Target, the toxin RelG from Streptomycetaceae: MKYAFRFTTAAQRQLRTISRPDAMRILTALTALGDDPYRQDADVKKLTGPSGLYRLRVGSYRIAYQINDGELLILVVKVGDRRDVYRNL

Starting antibody Fv: VH: EVQLVQSGAEVKKPGSSVKVSCKASGGTFSDYFYSWVRQAPGQGLEWMGVIAAISGITNYAQKFQGRVTITADESTSTAYMELSSLRSEDTAVYYCARHYINLDDGIYIAYWGQGTLVTVSS VL: NFMLTQPHSVSESPGKTVTISCTRSSGRIGRSYVQWYQQRPGSAPTTVIYDDSKRFSGVPDRFSGSIDSSSNSASLTISGLKTEDEADYYCQSFDNTKNYWVFGGGTKLTVL

Structure prediction before any mutation:
């Protein structure tokens, strides 16, 4: 395990609205990123923009996160279902 | 509704610093990313940098690295941009902007502040 | 670093259609999304087009964005021109490797 996780207030709230089985699938996929956040076998895309955001797909869910290599930290910024992905927080 | 309200115009001497504020409303302040963009008189838009409000993580354009500091204060829902060692070329309108995160596509500016004129003159 | 080149000015009559180009100097235009902003005199910019072709909330459907891979450019097209469309227009894109943001030089649209 190389990286710790933190969740924004928005991400925590979004996870609580998701069914427990789906939330567990998301958290399991995130654990794999904690071992190697640059692994190429994950369904990851670097989002466009100056923020350095990445997006992980898990089924119909999308997870936006930042990687802080200096602190060995993955900050989960947003979690959403595909049907809700266009809504602003 | 989203509003970004910036501090008033400033007149500064060369070599000094300026700190511009941007008070945000609409949504939870710390859930968003905020950029600063400037525009010199008669010129185009120039991106200066961004902050992730929750973490304080910043990314600065190379041109401003070492002179710009962007901060965020959750208790007042306010982002700040400080530019040091001011020169006449730094005379510009400074805008704050709030980003929108599209989970499939990316991150871009959705909302702009009204702008703050900073004039650098002796 | 790359540049986004726009014509300095364009003009067209009310009711007509205008297209503003935005050409990327290096790297492929289609690898990063393009945004378009409108700035009326004395006002802050407002977002018109995001993600190449999507209209921001409240933007009329006569505004459209497109990408031309062959010329490595993006375009903003405004049909049914109105005098209120007279403004400066900026394109913007990203360098995702360096995580920085690039604006085009701007285009002044005059509606005659």
């Amino acid at each position: 395990m190389k990286y710790a996780f933190r969740f924004t207030t928005a991400a925590q709230r979004q996870l609580r609205t998701i069914s427990r089985p789906d939330a567990m699938r998301i958290l399991t996929a995130l654990t794999a990123l904690g071992d190697d956040p640059y692994r190429q076998d994950a369904d990851v895309k670097k989002l466009t923009g100056p923020s350095g955001l990445y997006r992980l797909r898990v089924g119909s869910y999308r997870i936006a996160y930042q990687i802080n290599d200096g602190e060995l930290l993955i900050l989960v910024v947003k979690v959403g279902d595909r049907r809700d992905v266009y809504r602003n927080l | 509704e989203v509003q970004l309200v910036q501090s008033g115009a400033e007149v500064k001497k060369p070599g000094s610093s300026v700190k511009v504020s941007c008070k945000a409303s609409g949504g939870t302040f710390s859930d968003y990313f905020y950029s600063w963009v400037r525009q010199a008189p008669g010129q185009g838009l120039e991106w200066m940098g961004v902050i992730a409000a929750i973490s304080g993580i910043t990314n600065y354009a190379q041109k401003f690295q070492g002179r710009v500091t962007i901060t965020a204060d959750e208790s007042t829902s306010t982002a700040y941009m400080e530019l040091s060692s001011l020169r006449s070329e730094d005379t510009a309108v400074y805008y704050c902007a709030r980003h929108y995160i599209n989970l499939d596509d990316g991150i871009y500016i959705a909302y702009w502040g009204q702008g703050t004129l900073v004039t650098v003159s002796s | 670093n790359f540049m986004l080149t726009q014509p300095h000015s364009v003009s067209e009559s009310p009711g007509k259609t205008v297209t503003i180009s935005c050409t990327r100097s290096s790297g492929r235009i289609g690898r990063s999304y393009v945004q378009w902003y409108q700035q009326r005199p004395g006002s802050a910019p407002t977002t018109v087009i995001y993600d190449d072709s999507k209209r921001f909330s409240g933007v009329p459907d006569r505004f459209s964005g497109s990408i031309d891979s062959s010329s490595n450019s993006a375009s903003l097209t405004i049909s049914g021109l109105k005098t209120e469309d007279e403004a400066d227009y900026y394109c913007q894109s990203f360098d995702n490797t360096k995580n920085y943001w690039v604006f085009g030089g701007g285009t002044k649209l005059t509606v005659l």

Heavy- and light-chain residues carry the prefixes H: and L:, and target residues carry none. Numbering is sequential along each chain. All structures and effects on binding were predicted by a model, not measured.

The site comprised a target loop spanning T48 to S51, the neighbouring strands, and flanking patches around A10 and N88. In the starting design, H:W47, H:V50, L:F94 and L:W101 surrounded P50. CDR-H3 lay across the strands, with H:I101 against L53, H:L103 among R62, A64, K78 and V85, and H:D104 in salt bridges with R55 and R62. In CDR-H1, H:D31 hydrogen-bonded to the backbone of A10. Each trial was made on, and compared with, the best design so far, called the baseline.

## Trial 1

L:S32L and L:N96M together greatly reduced predicted binding. In the baseline, L:S32 of CDR-L1 had grazed T48, and the backbone of L:N96 in CDR-L3 had hydrogen-bonded to K46. Larger nonpolar side chains may have suited this polar edge poorly, but the variant could not be placed reliably, so its contacts were unknown.

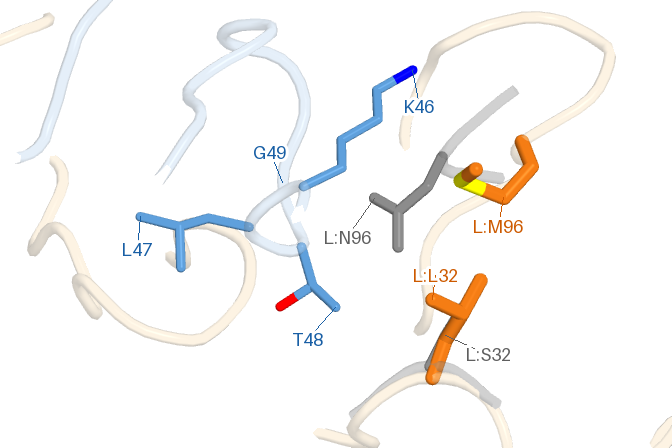
L:N96M and L:S32L overlaid on the baseline pose near K46, L47, T48 and G49, with old side chains in gray, new ones in orange and target residues in blue. Here and below, any dashes link polar atoms that lie close in one sampled model; a bond that most other predictions lack is treated as absent in the text.

## Trial 2

With L:R28S and L:F94S, predicted binding was essentially unchanged. Position L:28 made no stable contact in either form. In CDR-L3, serine exchanged the phenylalanine's packing against T48, G49 and P50 for a hydrogen bond to the G49 backbone, while L:T97 and L:K98 gained hydrogen bonds to K46. These bonds may have offset the missing ring. Neither edit was kept.

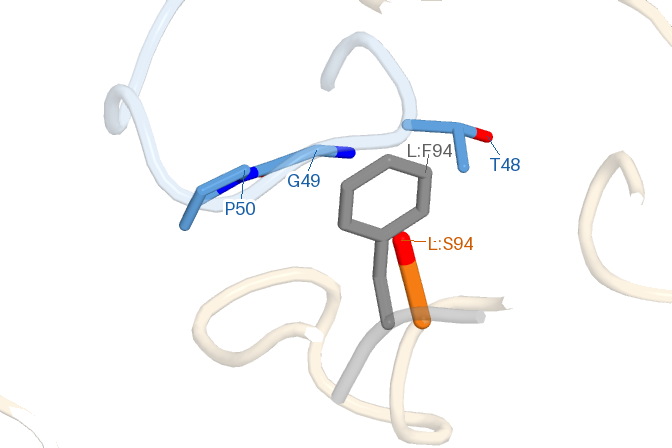
L:F94S beside T48, G49 and P50.

## Trial 3

Combining H:I54Y, H:I107L and L:F94L sharply reduced predicted binding. H:I54 had rested on T8, H:I107 on G49, S51 and L53, and L:F94 on the loop around G49. No dependable pose emerged. Tyrosine may have been too bulky for CDR-H2, although its effect could not be separated from those of the two leucines.

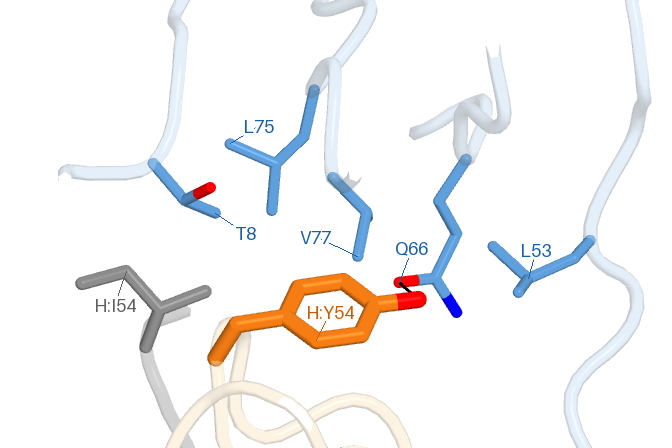
H:I54Y with T8, L53, Q66, L75 and V77.

## Trial 4

H:D105N, H:I107L and L:Y33I improved predicted binding and were carried forward. In CDR-H3, H:N105 kept the existing hydrogen bond to T48 and added one between the two backbones. H:L107 lost its own backbone bond to T48 and its contact with G49, but stayed against S51 and L53. L:I33 only brushed T48, where tyrosine had packed, while H:N59 gained packing on P50 and L:W101 on G49. Together, the edits may have let the target loop settle better between the chains.

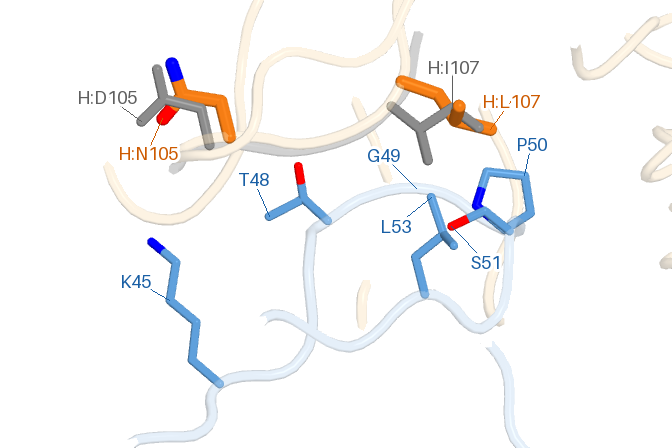
H:I107L and H:D105N near K45, L53 and the loop from T48 to S51.

## Trial 5

After H:T28I, L:N99D and L:Y100E, predicted binding was improved, and this variant became the baseline. H:I28 in CDR-H1 packed against T9, which threonine had scarcely reached. In CDR-L3, L:D99 turned a glancing contact with K46 into a salt bridge, whereas L:E100 lost the tyrosine's faint contact with P50. H:L107 also recovered the backbone bond to T48, and some packing shifted elsewhere. The charge pair and the added nonpolar contact were plausible contributors, but neither was tested alone.

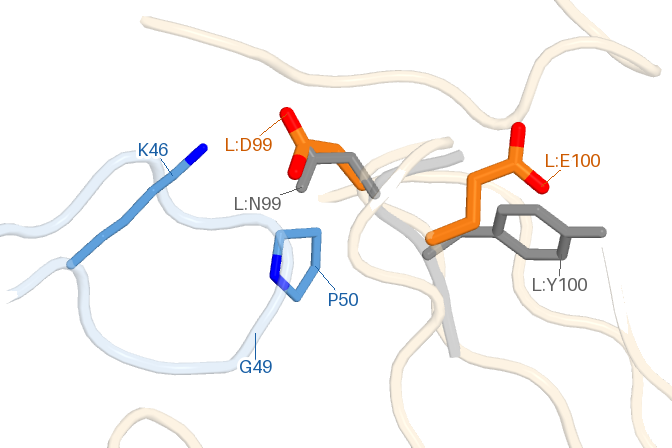
L:N99D and L:Y100E with K46, G49 and P50.

## Trial 6

H:D31L, H:Y100I and L:I33V left predicted binding much reduced. Leucine at H:31 still touched A10 but lacked the aspartate's hydrogen bonds to the T9 and A10 backbone, and H:I28 came away from T9. H:I100 hardly reached L89, whereas tyrosine had lain against N88 and L89. L:V33 preserved the contact with T48, so the heavy-chain losses seemed the likelier cause.

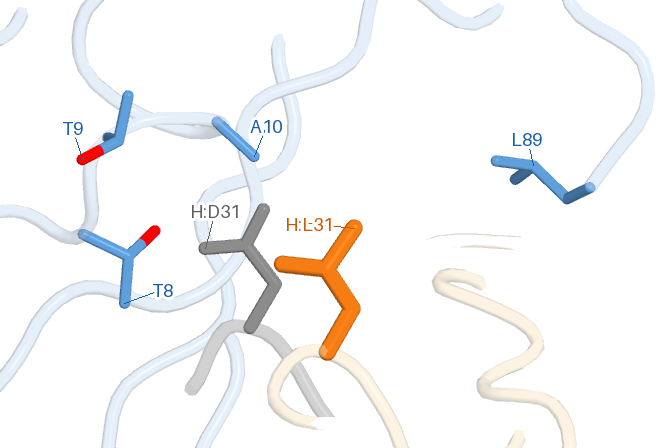
H:D31L with T8, T9, A10 and L89.

## Trial 7

The pair H:D31E and L:D99Y strongly reduced predicted binding. Glutamate kept the charge and the bond to A10 but lost the bond to T9, perhaps because of its extra length. L:Y99 packed against K46, P50 and G52 and hydrogen-bonded to the loop backbone, at the expense of the K46 salt bridge. The new contacts apparently did not make up for the lost polar interactions and for packing lost elsewhere.

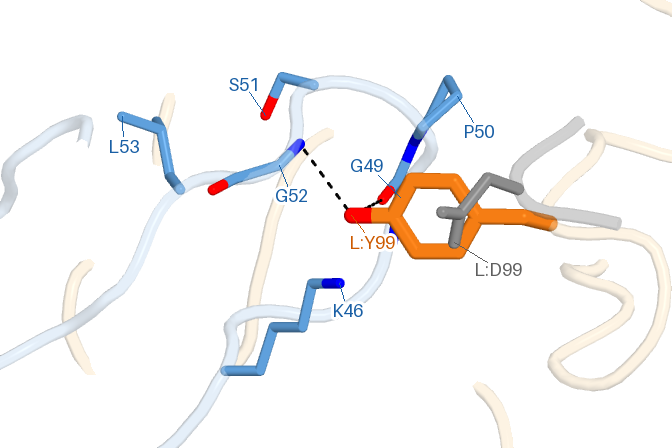
L:D99Y beside K46 and the stretch from G49 to L53.

## Trial 8

When H:D31K, H:F33M and H:Y100H were introduced, predicted binding was reduced. H:K31 left T9 and A10 for N88 and L89, H:M33 kept S51 but lost L53, and H:H100 contacted R87 instead of N88 and L89. Contacts thus shifted towards the target's C-terminus, which seemed an incomplete substitute for the hold on T9 and A10.

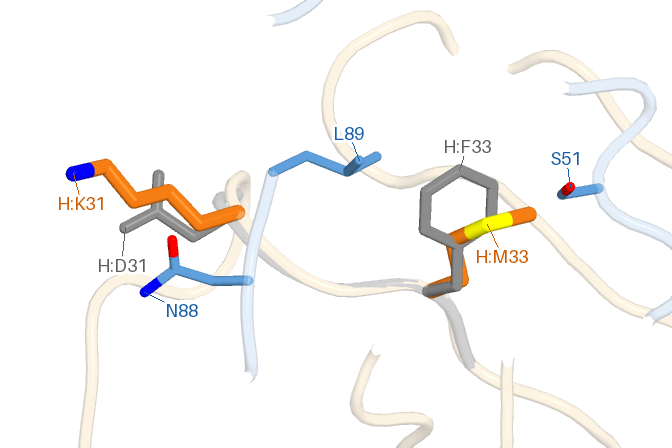
H:D31K and H:F33M near S51, N88 and L89, with the baseline binder overlaid on the new pose.

## Trial 9

H:Y32V, H:F33M and L:W101F caused a large reduction in predicted binding. Valine lost the tyrosine's contact with L89, while H:M33 retained S51 and L53 and added Q66, and L:F101 stayed against G49 and P50. Packing on K78, V85 and T48 was lost elsewhere. Shrinking several aromatic residues at once may have loosened the interface, though the contacts did not single out a cause.

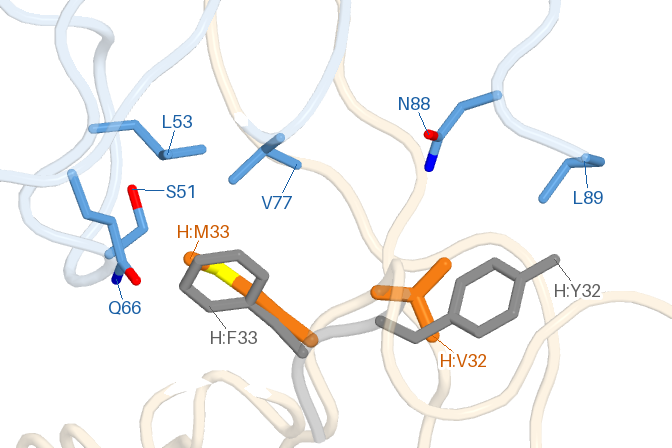
H:F33M and H:Y32V with S51, L53, Q66, V77, N88 and L89.

## Trial 10

With H:F33L, H:Y100F and H:L103R, predicted binding was greatly reduced. H:F33 had contacted S51 and L53, H:Y100 had contacted N88 and L89, and H:L103 had sat in a pocket bordered by R62 and K78. Arginine could have been repelled by those basic residues, but the modelled complex was too uncertain to show this.

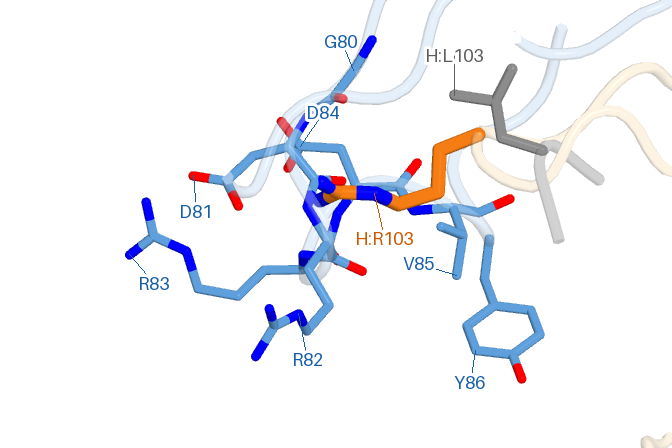
H:L103R overlaid on the baseline pose, with target residues G80 to Y86.

## Trial 11

H:L103T and H:L107F severely reduced predicted binding. The two CDR-H3 leucines had packed against the A64 pocket and against S51 and L53, respectively. Threonine may have underfilled the former site, and phenylalanine may have crowded the latter. Without a reliable pose, both explanations remained tentative.

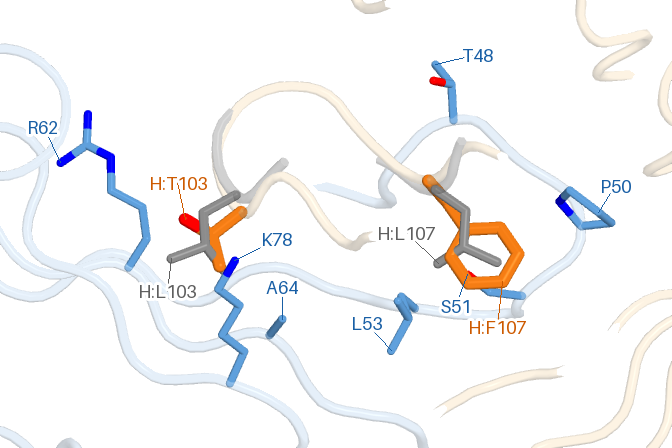
H:L103T and H:L107F with T48, S51, L53, R62, A64 and K78.

## Trial 12

H:I54A with L:F56L gave improved predicted binding, and both edits entered the baseline. Isoleucine at H:54 had packed against R6 and L75. Alanine kept the L75 contact and hydrogen-bonded to R6 through its backbone, suggesting that a small side chain let CDR-H2 approach more closely. Position L:56 in CDR-L2 had no lasting target contact before or after, though an indirect contribution was not excluded.

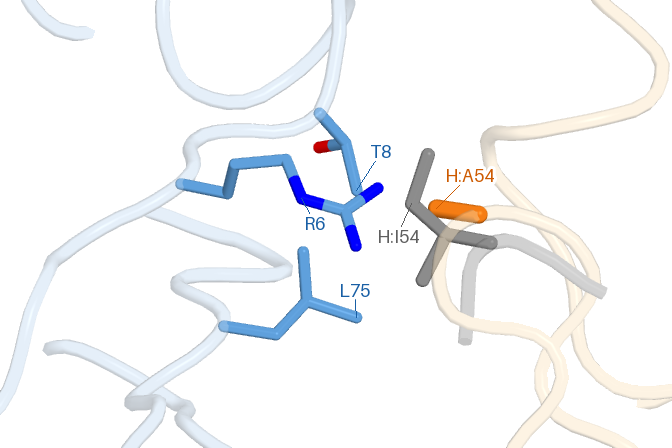
H:I54A beside R6, T8 and L75.

## Trial 13

Following H:D31L, H:A54Q and H:I57Q, predicted binding was sharply reduced. H:L31 again lacked the hydrogen bonds to T9 and A10, and H:Q54 lay against T8 instead of engaging R6 and L75. H:Q57 traded packing on Q66 and N68 for a hydrogen bond to Q66. Contacts with V77 also disappeared, consistent with a poorer fit of the heavy chain against the strands.

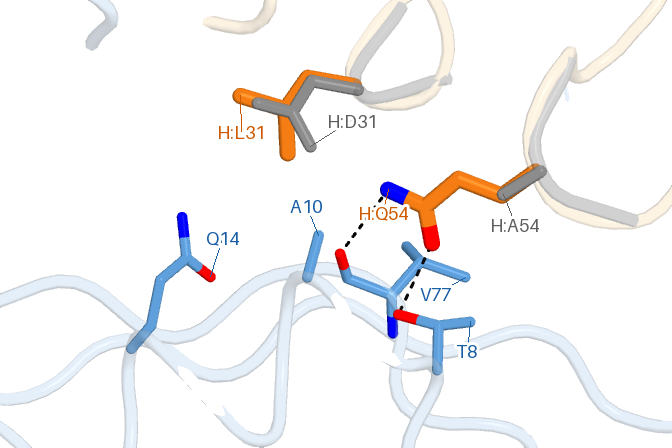
H:D31L and H:A54Q near T8, A10, Q14 and V77, with the baseline binder overlaid on the new pose.

## Trial 14

H:L103I and L:L56W reduced predicted binding. Isoleucine still contacted R62, A64 and K78, but touched I63 and V79 in place of G80 and V85, and H:F33 lost V77. Since L:W56 made no stable target contact, the likelier explanation was shape: a side chain branched nearer the backbone may have fitted the pocket less well despite similar hydrophobicity.

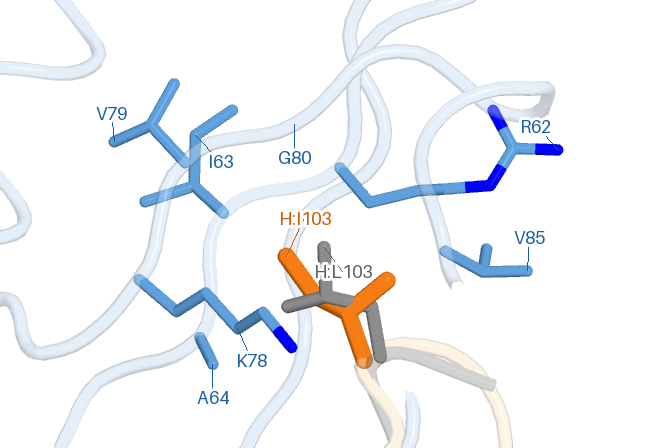
H:L103I among R62, I63, A64, K78, V79, G80 and V85.

## Trial 15

H:L103E and L:I33S left predicted binding about unchanged, and the baseline was retained. Glutamate packed against R62 and K78 and formed a salt bridge with K78, which may have compensated for lost packing on A64, G80 and V85. L:S33 no longer contacted T48, and the backbone-to-backbone bonds from H:N105 and H:L107 to T48 were also lost.

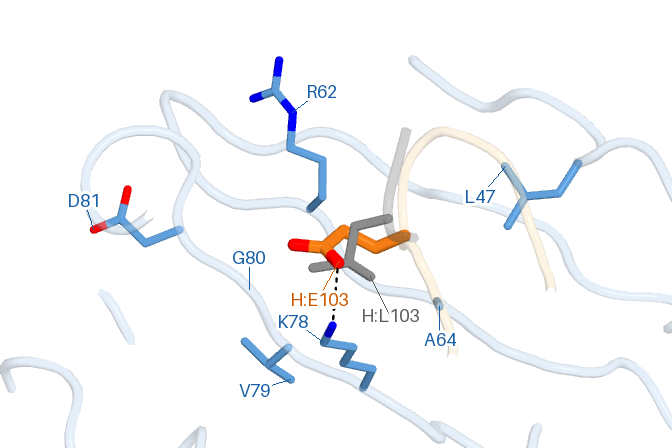
H:L103E with R62, A64, K78 and neighbouring target residues.

## Final design and preferences of the target

The best design came from trial 12: VH: EVQLVQSGAEVKKPGSSVKVSCKASGGIFSDYFYSWVRQAPGQGLEWMGVIAAASGITNYAQKFQGRVTITADESTSTAYMELSSLRSEDTAVYYCARHYINLDNGLYIAYWGQGTLVTVSS VL: NFMLTQPHSVSESPGKTVTISCTRSSGRIGRSIVQWYQQRPGSAPTTVIYDDSKRLSGVPDRFSGSIDSSSNSASLTISGLKTEDEADYYCQSFDNTKDEWVFGGGTKLTVL

It carried H:T28I, H:I54A, H:D105N, H:I107L, L:Y33I, L:F56L, L:N99D and L:Y100E. Its predicted binding was greatly improved over the start, and its interface was modelled with confidence.

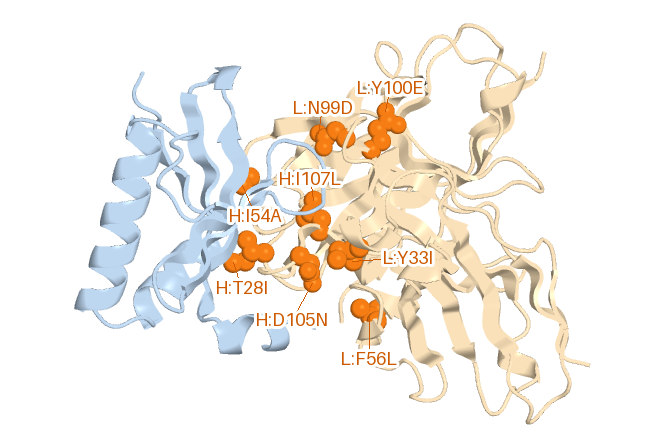
The whole final complex, with the target in pale blue, the binder in pale orange and side chains that differ from the start as orange spheres.

The predictions favoured a nonpolar, largely aromatic cradle for the P50 loop, built from H:W47, H:V50, L:F94 and L:W101, with H:F33, H:I101 and H:L107 covering L53 and V77. Around this core they favoured aspartates: H:D31 at the T9 and A10 backbone, H:D104 at R62 and L:D99 at K46. The preferred design also had a small residue at H:54, isoleucine at H:28 and a neutral H:N105 whose backbone met T48. The pocket between R62 and K78 suited leucine at H:103 and tolerated glutamate, apparently accepting either close packing or a complementary charge. Serine was tolerated at L:33 and L:94.

The predictions disfavoured every variant that replaced H:D31, H:F33 or H:Y100, put tyrosine or glutamine at H:54, or put arginine, threonine or isoleucine at H:103. Because edits were always tested in combination, these preferences were inferences, best supported where they recurred across trials.